# Tuning a nanobody against a Bacillus HMA domain

A lone glutamate is the only charged side chain at this site, a patch of strands, loops and helix on an HMA domain-containing protein from an unclassified Bacillus. The binder is a 125-residue nanobody. All structures and binding outcomes here are computed, not measured.

Target sequence: MQTAAISLKHVITESSIQNLEKYLSGQEGIERALLDIKKGEMIINYNNEVITLSQILSLIEHQGLCIS

Starting nanobody: QVQLVESGGGLVQTGGSLRLSCAASGRTSSLDLMGWFRQAPGKEREFVSSITRNGGIKFYANSVKGRFTISRDNAKNTVYLQMNSLKAEDTAVYYCAAARVLSDNPGNEYAYDYWGQGTQVTVSS

Numbering is sequential along each chain, with no antibody scheme. The binder's CDR2 and adjoining framework pair with a target strand, backbone to backbone, at T3, A5 and S7, while CDR3 reaches target Q2, N48 and the start of a helix. Every substitution is in the binder, and each step is made on and compared with the reference, the best design so far.

## Step 1: F59G, S103G, P106Y

F59 in CDR2 rests on target A4 and L53. In CDR3, S103 grazes target L53 and P106 grazes target Q2. Would you regret ordering this variant?

Prediction: Probably; modelled binding gets far worse. No reliable pose emerges. Glycine may leave a gap where the ring sat, but no single substitution can be blamed.

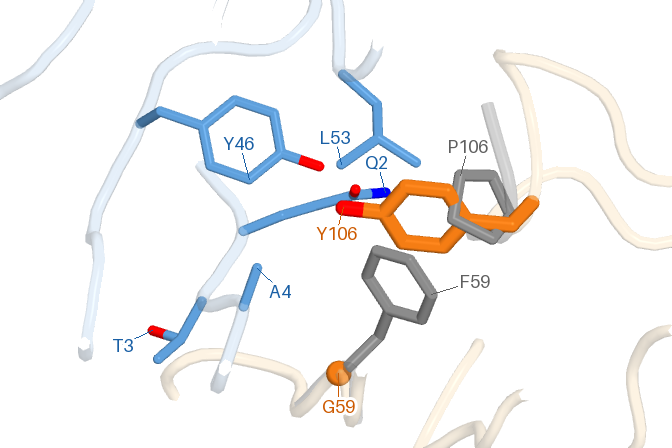
F59G and P106Y near target Q2, A4 and L53, with old side chains gray, new ones orange and target residues blue. The close-ups each come from a single predicted structure, whose polar contacts are dashed; the text follows the consensus of the predictions, so the two can differ.

## Step 2: L33A, G56A, K58R

L33 in CDR1 has no lasting target contact. In CDR2, G56 and K58 make backbone hydrogen bonds to target S7 and A5 respectively, and K58 forms a salt bridge with the glutamate, target E41. Would this variant lose grip?

Prediction: No, its computed grip tightens, and it becomes the reference. The old bonds survive and A33 stays clear. A56 adds packing on target S68, while R58 packs on target A5 and hydrogen-bonds to S7. These additions plausibly outweigh looser packing of binder L102 on target L53.

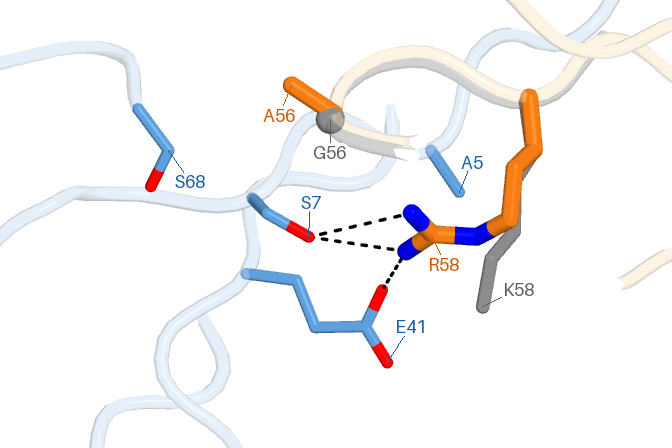
K58R and G56A with target A5, S7, E41 and S68.

## Step 3: I57L, F59Y

I57 in CDR2 sits against target I6 and L57, and F59 against target A4 and L53. Is this a worse binder than the reference?

Prediction: Yes, it is expected to bind far worse, with no dependable pose. Both substitutions look conservative, so this hydrophobic patch may be particular about shape.

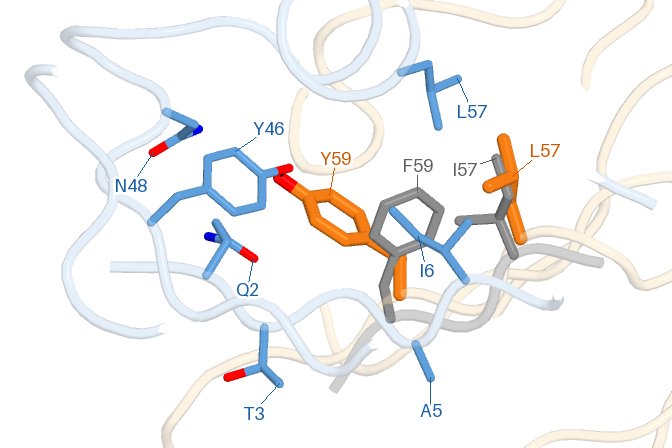
F59Y and I57L near target Q2, I6, Y46 and L57.

## Step 4: A56D, D104Y, P106T

A56 bonds to target S7 and touches S68. D104 in CDR3 packs on target T52 and hydrogen-bonds to S54, backbone included. P106 skims target Q2. Do we lose affinity?

Prediction: Yes, predicted affinity falls sharply, and the pose is uncertain. Aspartate suits the exposed backbone amides at a helix's start, so losing D104 is one suspect; the charge at 56 is another.

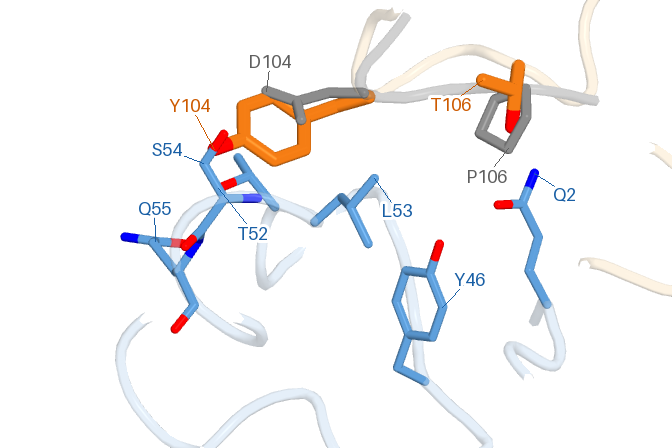
D104Y and P106T near target Q2, T52 and S54.

## Step 5: L102D, P106Y

In CDR3, L102 only brushes target L53, and P106 target Q2. Is this an order you would regret?

Prediction: Not really; modelled binding is about unchanged, and the reference stays. Neither new residue holds a contact, which suggests that the old ones contribute little.

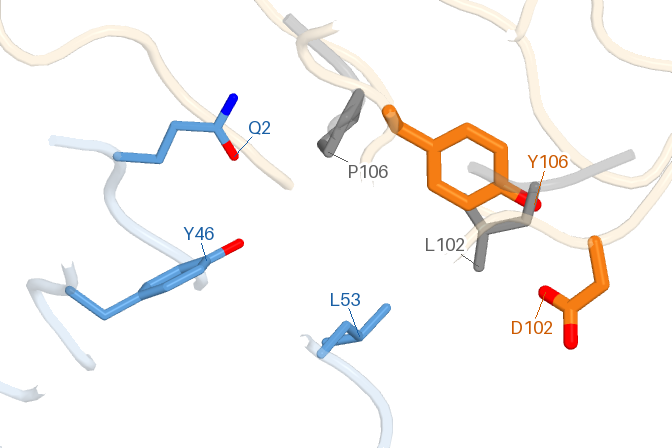
P106Y and L102D near target Q2, Y46 and L53.

## Step 6: R58S, L102W

R58 engages target A5, S7 and E41, while L102 lies at the edge of target L53. Would the binder's grip suffer?

Prediction: Yes, its computed grip loosens greatly, and no trustworthy pose remains. Serine cannot form the salt bridge, though tryptophan's bulk could also matter.

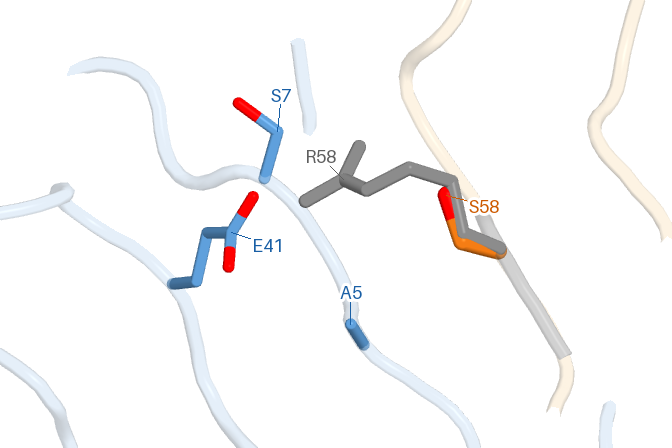
R58S near target A5, S7 and E41.

## Step 7: A56L, I57V, F59W

A56 meets target S7 and S68, I57 meets target I6 and L57, and F59 meets target A4 and L53. Does the variant bind worse than the reference?

Prediction: Yes, far worse in the model, without a settled pose. Enlarging two side chains and shortening another may spoil the fit along the paired strand.

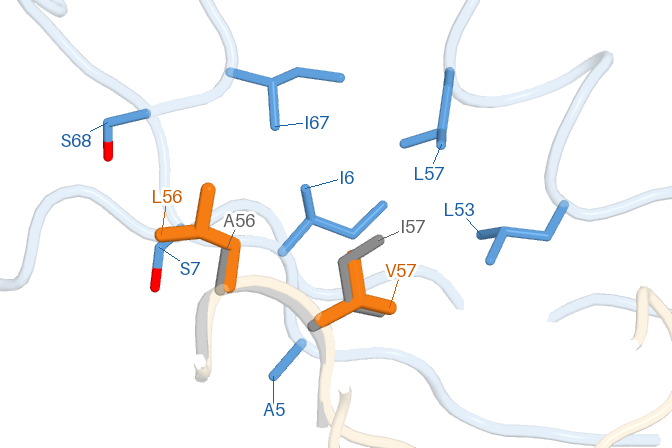
A56L and I57V near target I6, S7, L57 and S68.

## Step 8: N105F

N105 in CDR3 hydrogen-bonds to target Q2 and N48. Does phenylalanine cost affinity?

Prediction: No, predicted affinity is roughly kept, and the reference stands. F105 packs on target N48. Either this offsets the lost bonds or they are worth little.

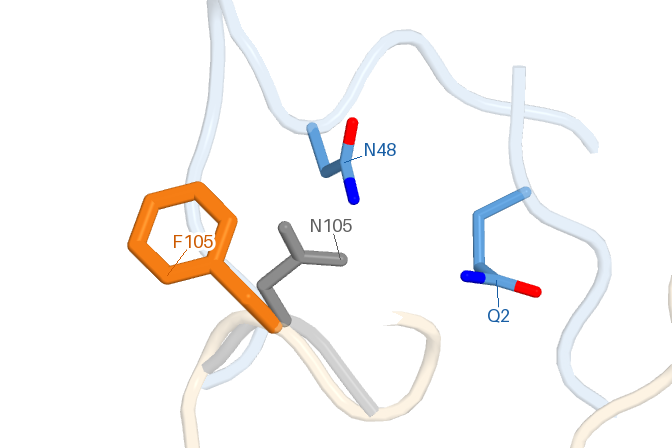
N105F with target Q2 and N48.

## Step 9: N54D, D104Y, P106L

N54 in CDR2 hydrogen-bonds to the backbone of target S68. D104 holds target T52 and S54, and P106 just reaches target Q2. Would ordering this be a mistake?

Prediction: Probably; modelled binding is much poorer, with no convincing pose. D104Y again accompanies a large loss, but aspartate at 54 also gives up asparagine's hydrogen-bond donor.

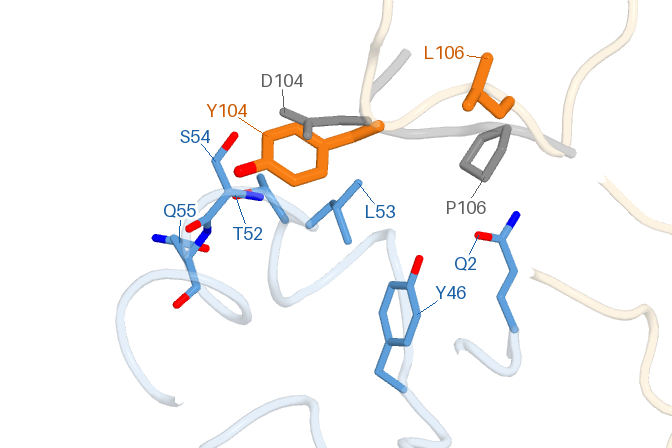
D104Y and P106L near target Q2, T52 and S54.

## Step 10: S103G, N105T, G107L

In CDR3, S103 brushes target L53, N105 bonds to target Q2 and N48, and G107 brushes target Q2. Would the grip weaken?

Prediction: Yes, the computed grip is far looser. G103 and T105 keep no steady contact, while L107 packs on target Q2. Step 8 tolerates losing the N105 bonds, so contacts alone explain little; moving a glycine may reshape the loop.

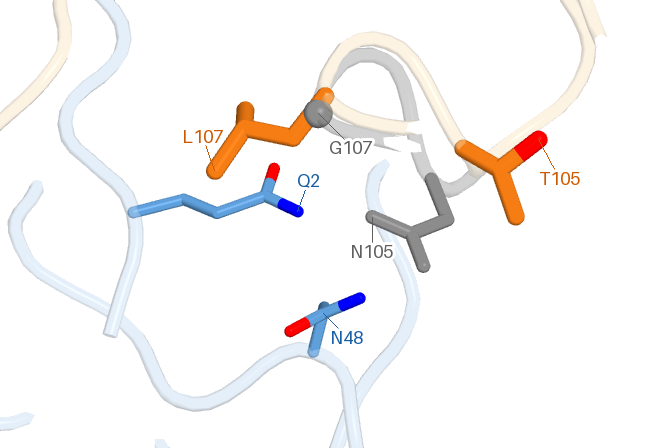
N105T and G107L with target Q2 and N48.

## Step 11: F59Y

F59 lies on target A4 and L53. Does adding just a hydroxyl make a worse binder?

Prediction: Yes, it is expected to bind far worse, and no reliable pose appears. The rigid ring may force its hydroxyl where there is no room. This substitution alone could account for step 3, leaving I57L unjudged.

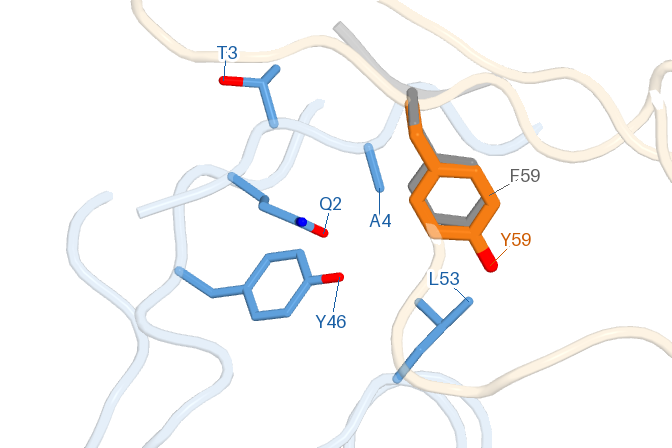
F59Y near target Q2, A4, Y46 and L53.

## Step 12: L102Y

L102 makes glancing contact with target L53. Does tyrosine lose affinity?

Prediction: Yes, predicted affinity falls. Y102 packs on target L53, but binder I57 shifts from target I6 to L53, and binder N105 loses its bond to target N48. The ring may gain its contact by unsettling the rest.

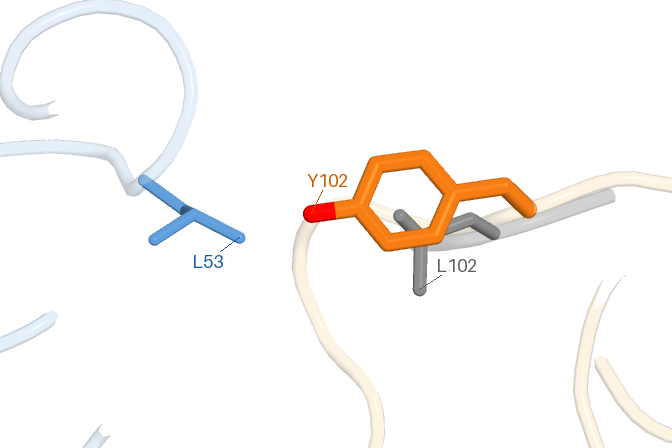
L102Y with target L53.

## Step 13: R58T

R58 pairs with and packs on target A5, hydrogen-bonds to S7 and forms the salt bridge to E41. Would you regret ordering threonine here?

Prediction: Probably; modelled binding gets far worse, and the pose is unresolved. Threonine generally suits strands, so the missing reach and charge are the likelier cause.

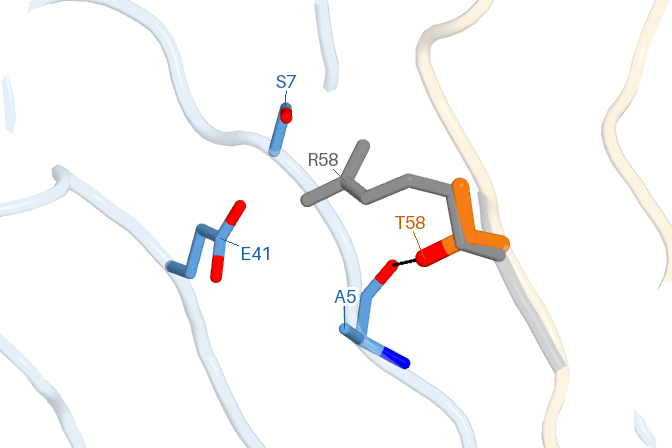
R58T near target A5, S7 and E41.

## Step 14: P106T, G107S

P106 and G107 in CDR3 both skim target Q2. Would this pair loosen the grip?

Prediction: No, the computed grip tightens, giving a new reference. T106 hydrogen-bonds to target Q2, S107 grazes target Q2 and N48, and binder L102 packs on target L53 again. Small hydroxyl side chains seem to suit these amides, though the credit cannot be divided.

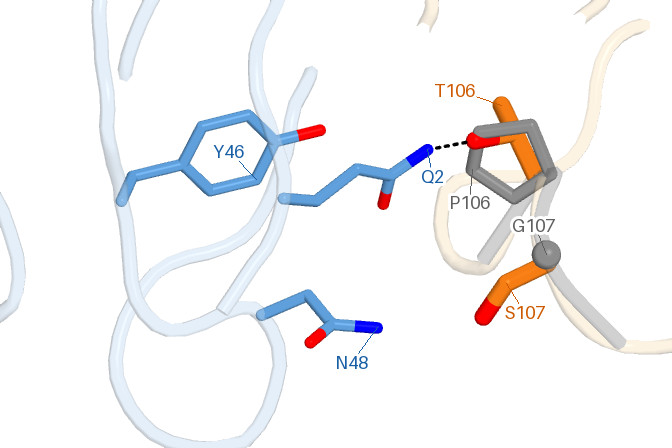
P106T and G107S with target Q2, Y46 and N48.

## Step 15: R58K

R58 still contacts target A5, S7 and E41. Is the lysine version a worse binder?

Prediction: Yes, it is expected to bind worse. K58 keeps the backbone bond and salt bridge but loses the packing on target A5 and the bond to S7. Binder D104 also slips off target T52. Arginine's broad guanidinium group apparently offers more than charge, which supports a role for K58R in step 2.

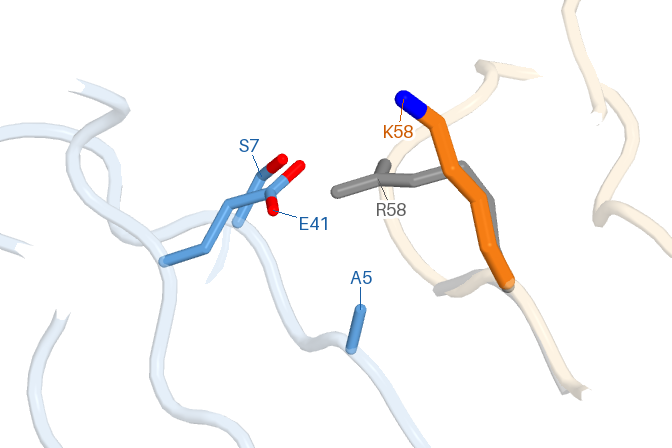
R58K with target A5, S7 and E41.

## Step 16: R58L, S107G

R58 spans target A5, S7 and E41, and S107 lightly touches target Q2 and N48. Do we give up affinity?

Prediction: Yes, predicted affinity drops steeply, with no credible pose. Earlier references carry G107, so the likelier cause is leucine, which cannot pair with target E41.

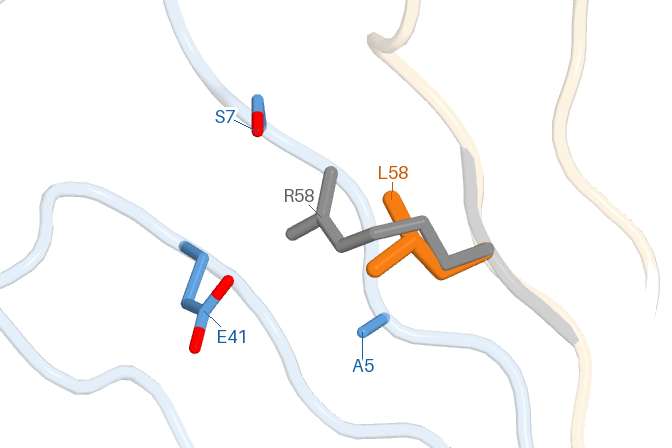
R58L near target A5, S7 and E41.

## Step 17: F59E

F59 packs against target A4 and L53. Is glutamate here something you would regret ordering?

Prediction: No, modelled binding improves, and this becomes the reference. E59 keeps that packing and adds hydrogen bonds to target Q2 and Y46. Its slim, flexible chain probably covers the nonpolar surface while placing polar atoms where tyrosine cannot. Binder S107 gains a bond to target Q2, binder I57 moves from target I6 to L53, and binder L102 loses its packing on L53.

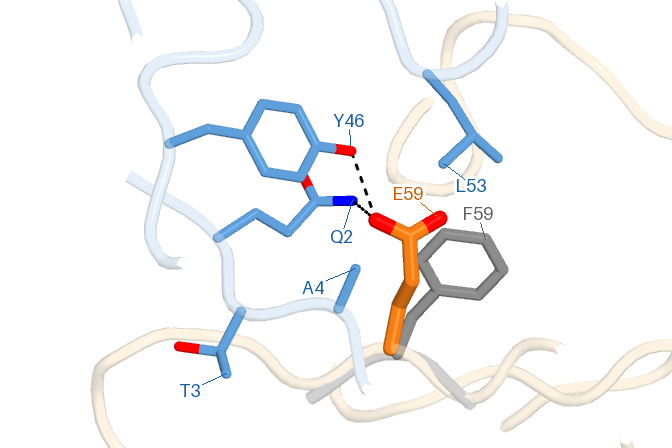
F59E with target Q2, A4, Y46 and L53.

## What the target wants

The best design carries L33A, G56A, K58R, F59E, P106T and G107S. It is predicted to bind far better than the start, with a confidently modelled interface.

Final nanobody: QVQLVESGGGLVQTGGSLRLSCAASGRTSSLDAMGWFRQAPGKEREFVSSITRNGAIREYANSVKGRFTISRDNAKNTVYLQMNSLKAEDTAVYYCAAARVLSDNTSNEYAYDYWGQGTQVTVSS

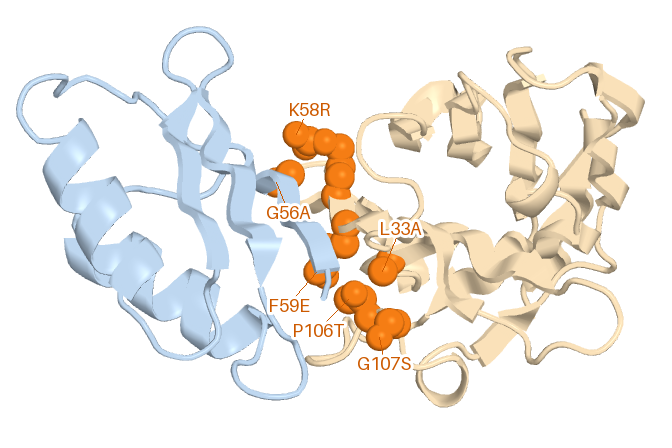
The final complex, with the target pale blue, the binder pale orange and side chains that differ from the start as orange spheres.

The predictions favor keeping the backbone pairing of binder A56, R58 and Y60 with target S7, A5 and T3. Position 58 needs a long, positive side chain for target E41, preferably arginine. At 59, glutamate does best, combining packing with bonds to target Q2 and Y46; phenylalanine is workable.

Small polar residues at binder 106 and 107 are favored beside target Q2 and N48, while 105 is more forgiving. Binder N54 and A56 at target S68, I57 on the target's leucines and D104 at the helix's start look worth keeping, though none is changed alone.

The predictions argue against uncharged residues at 58, tyrosine at 59 and bulky rings at 102.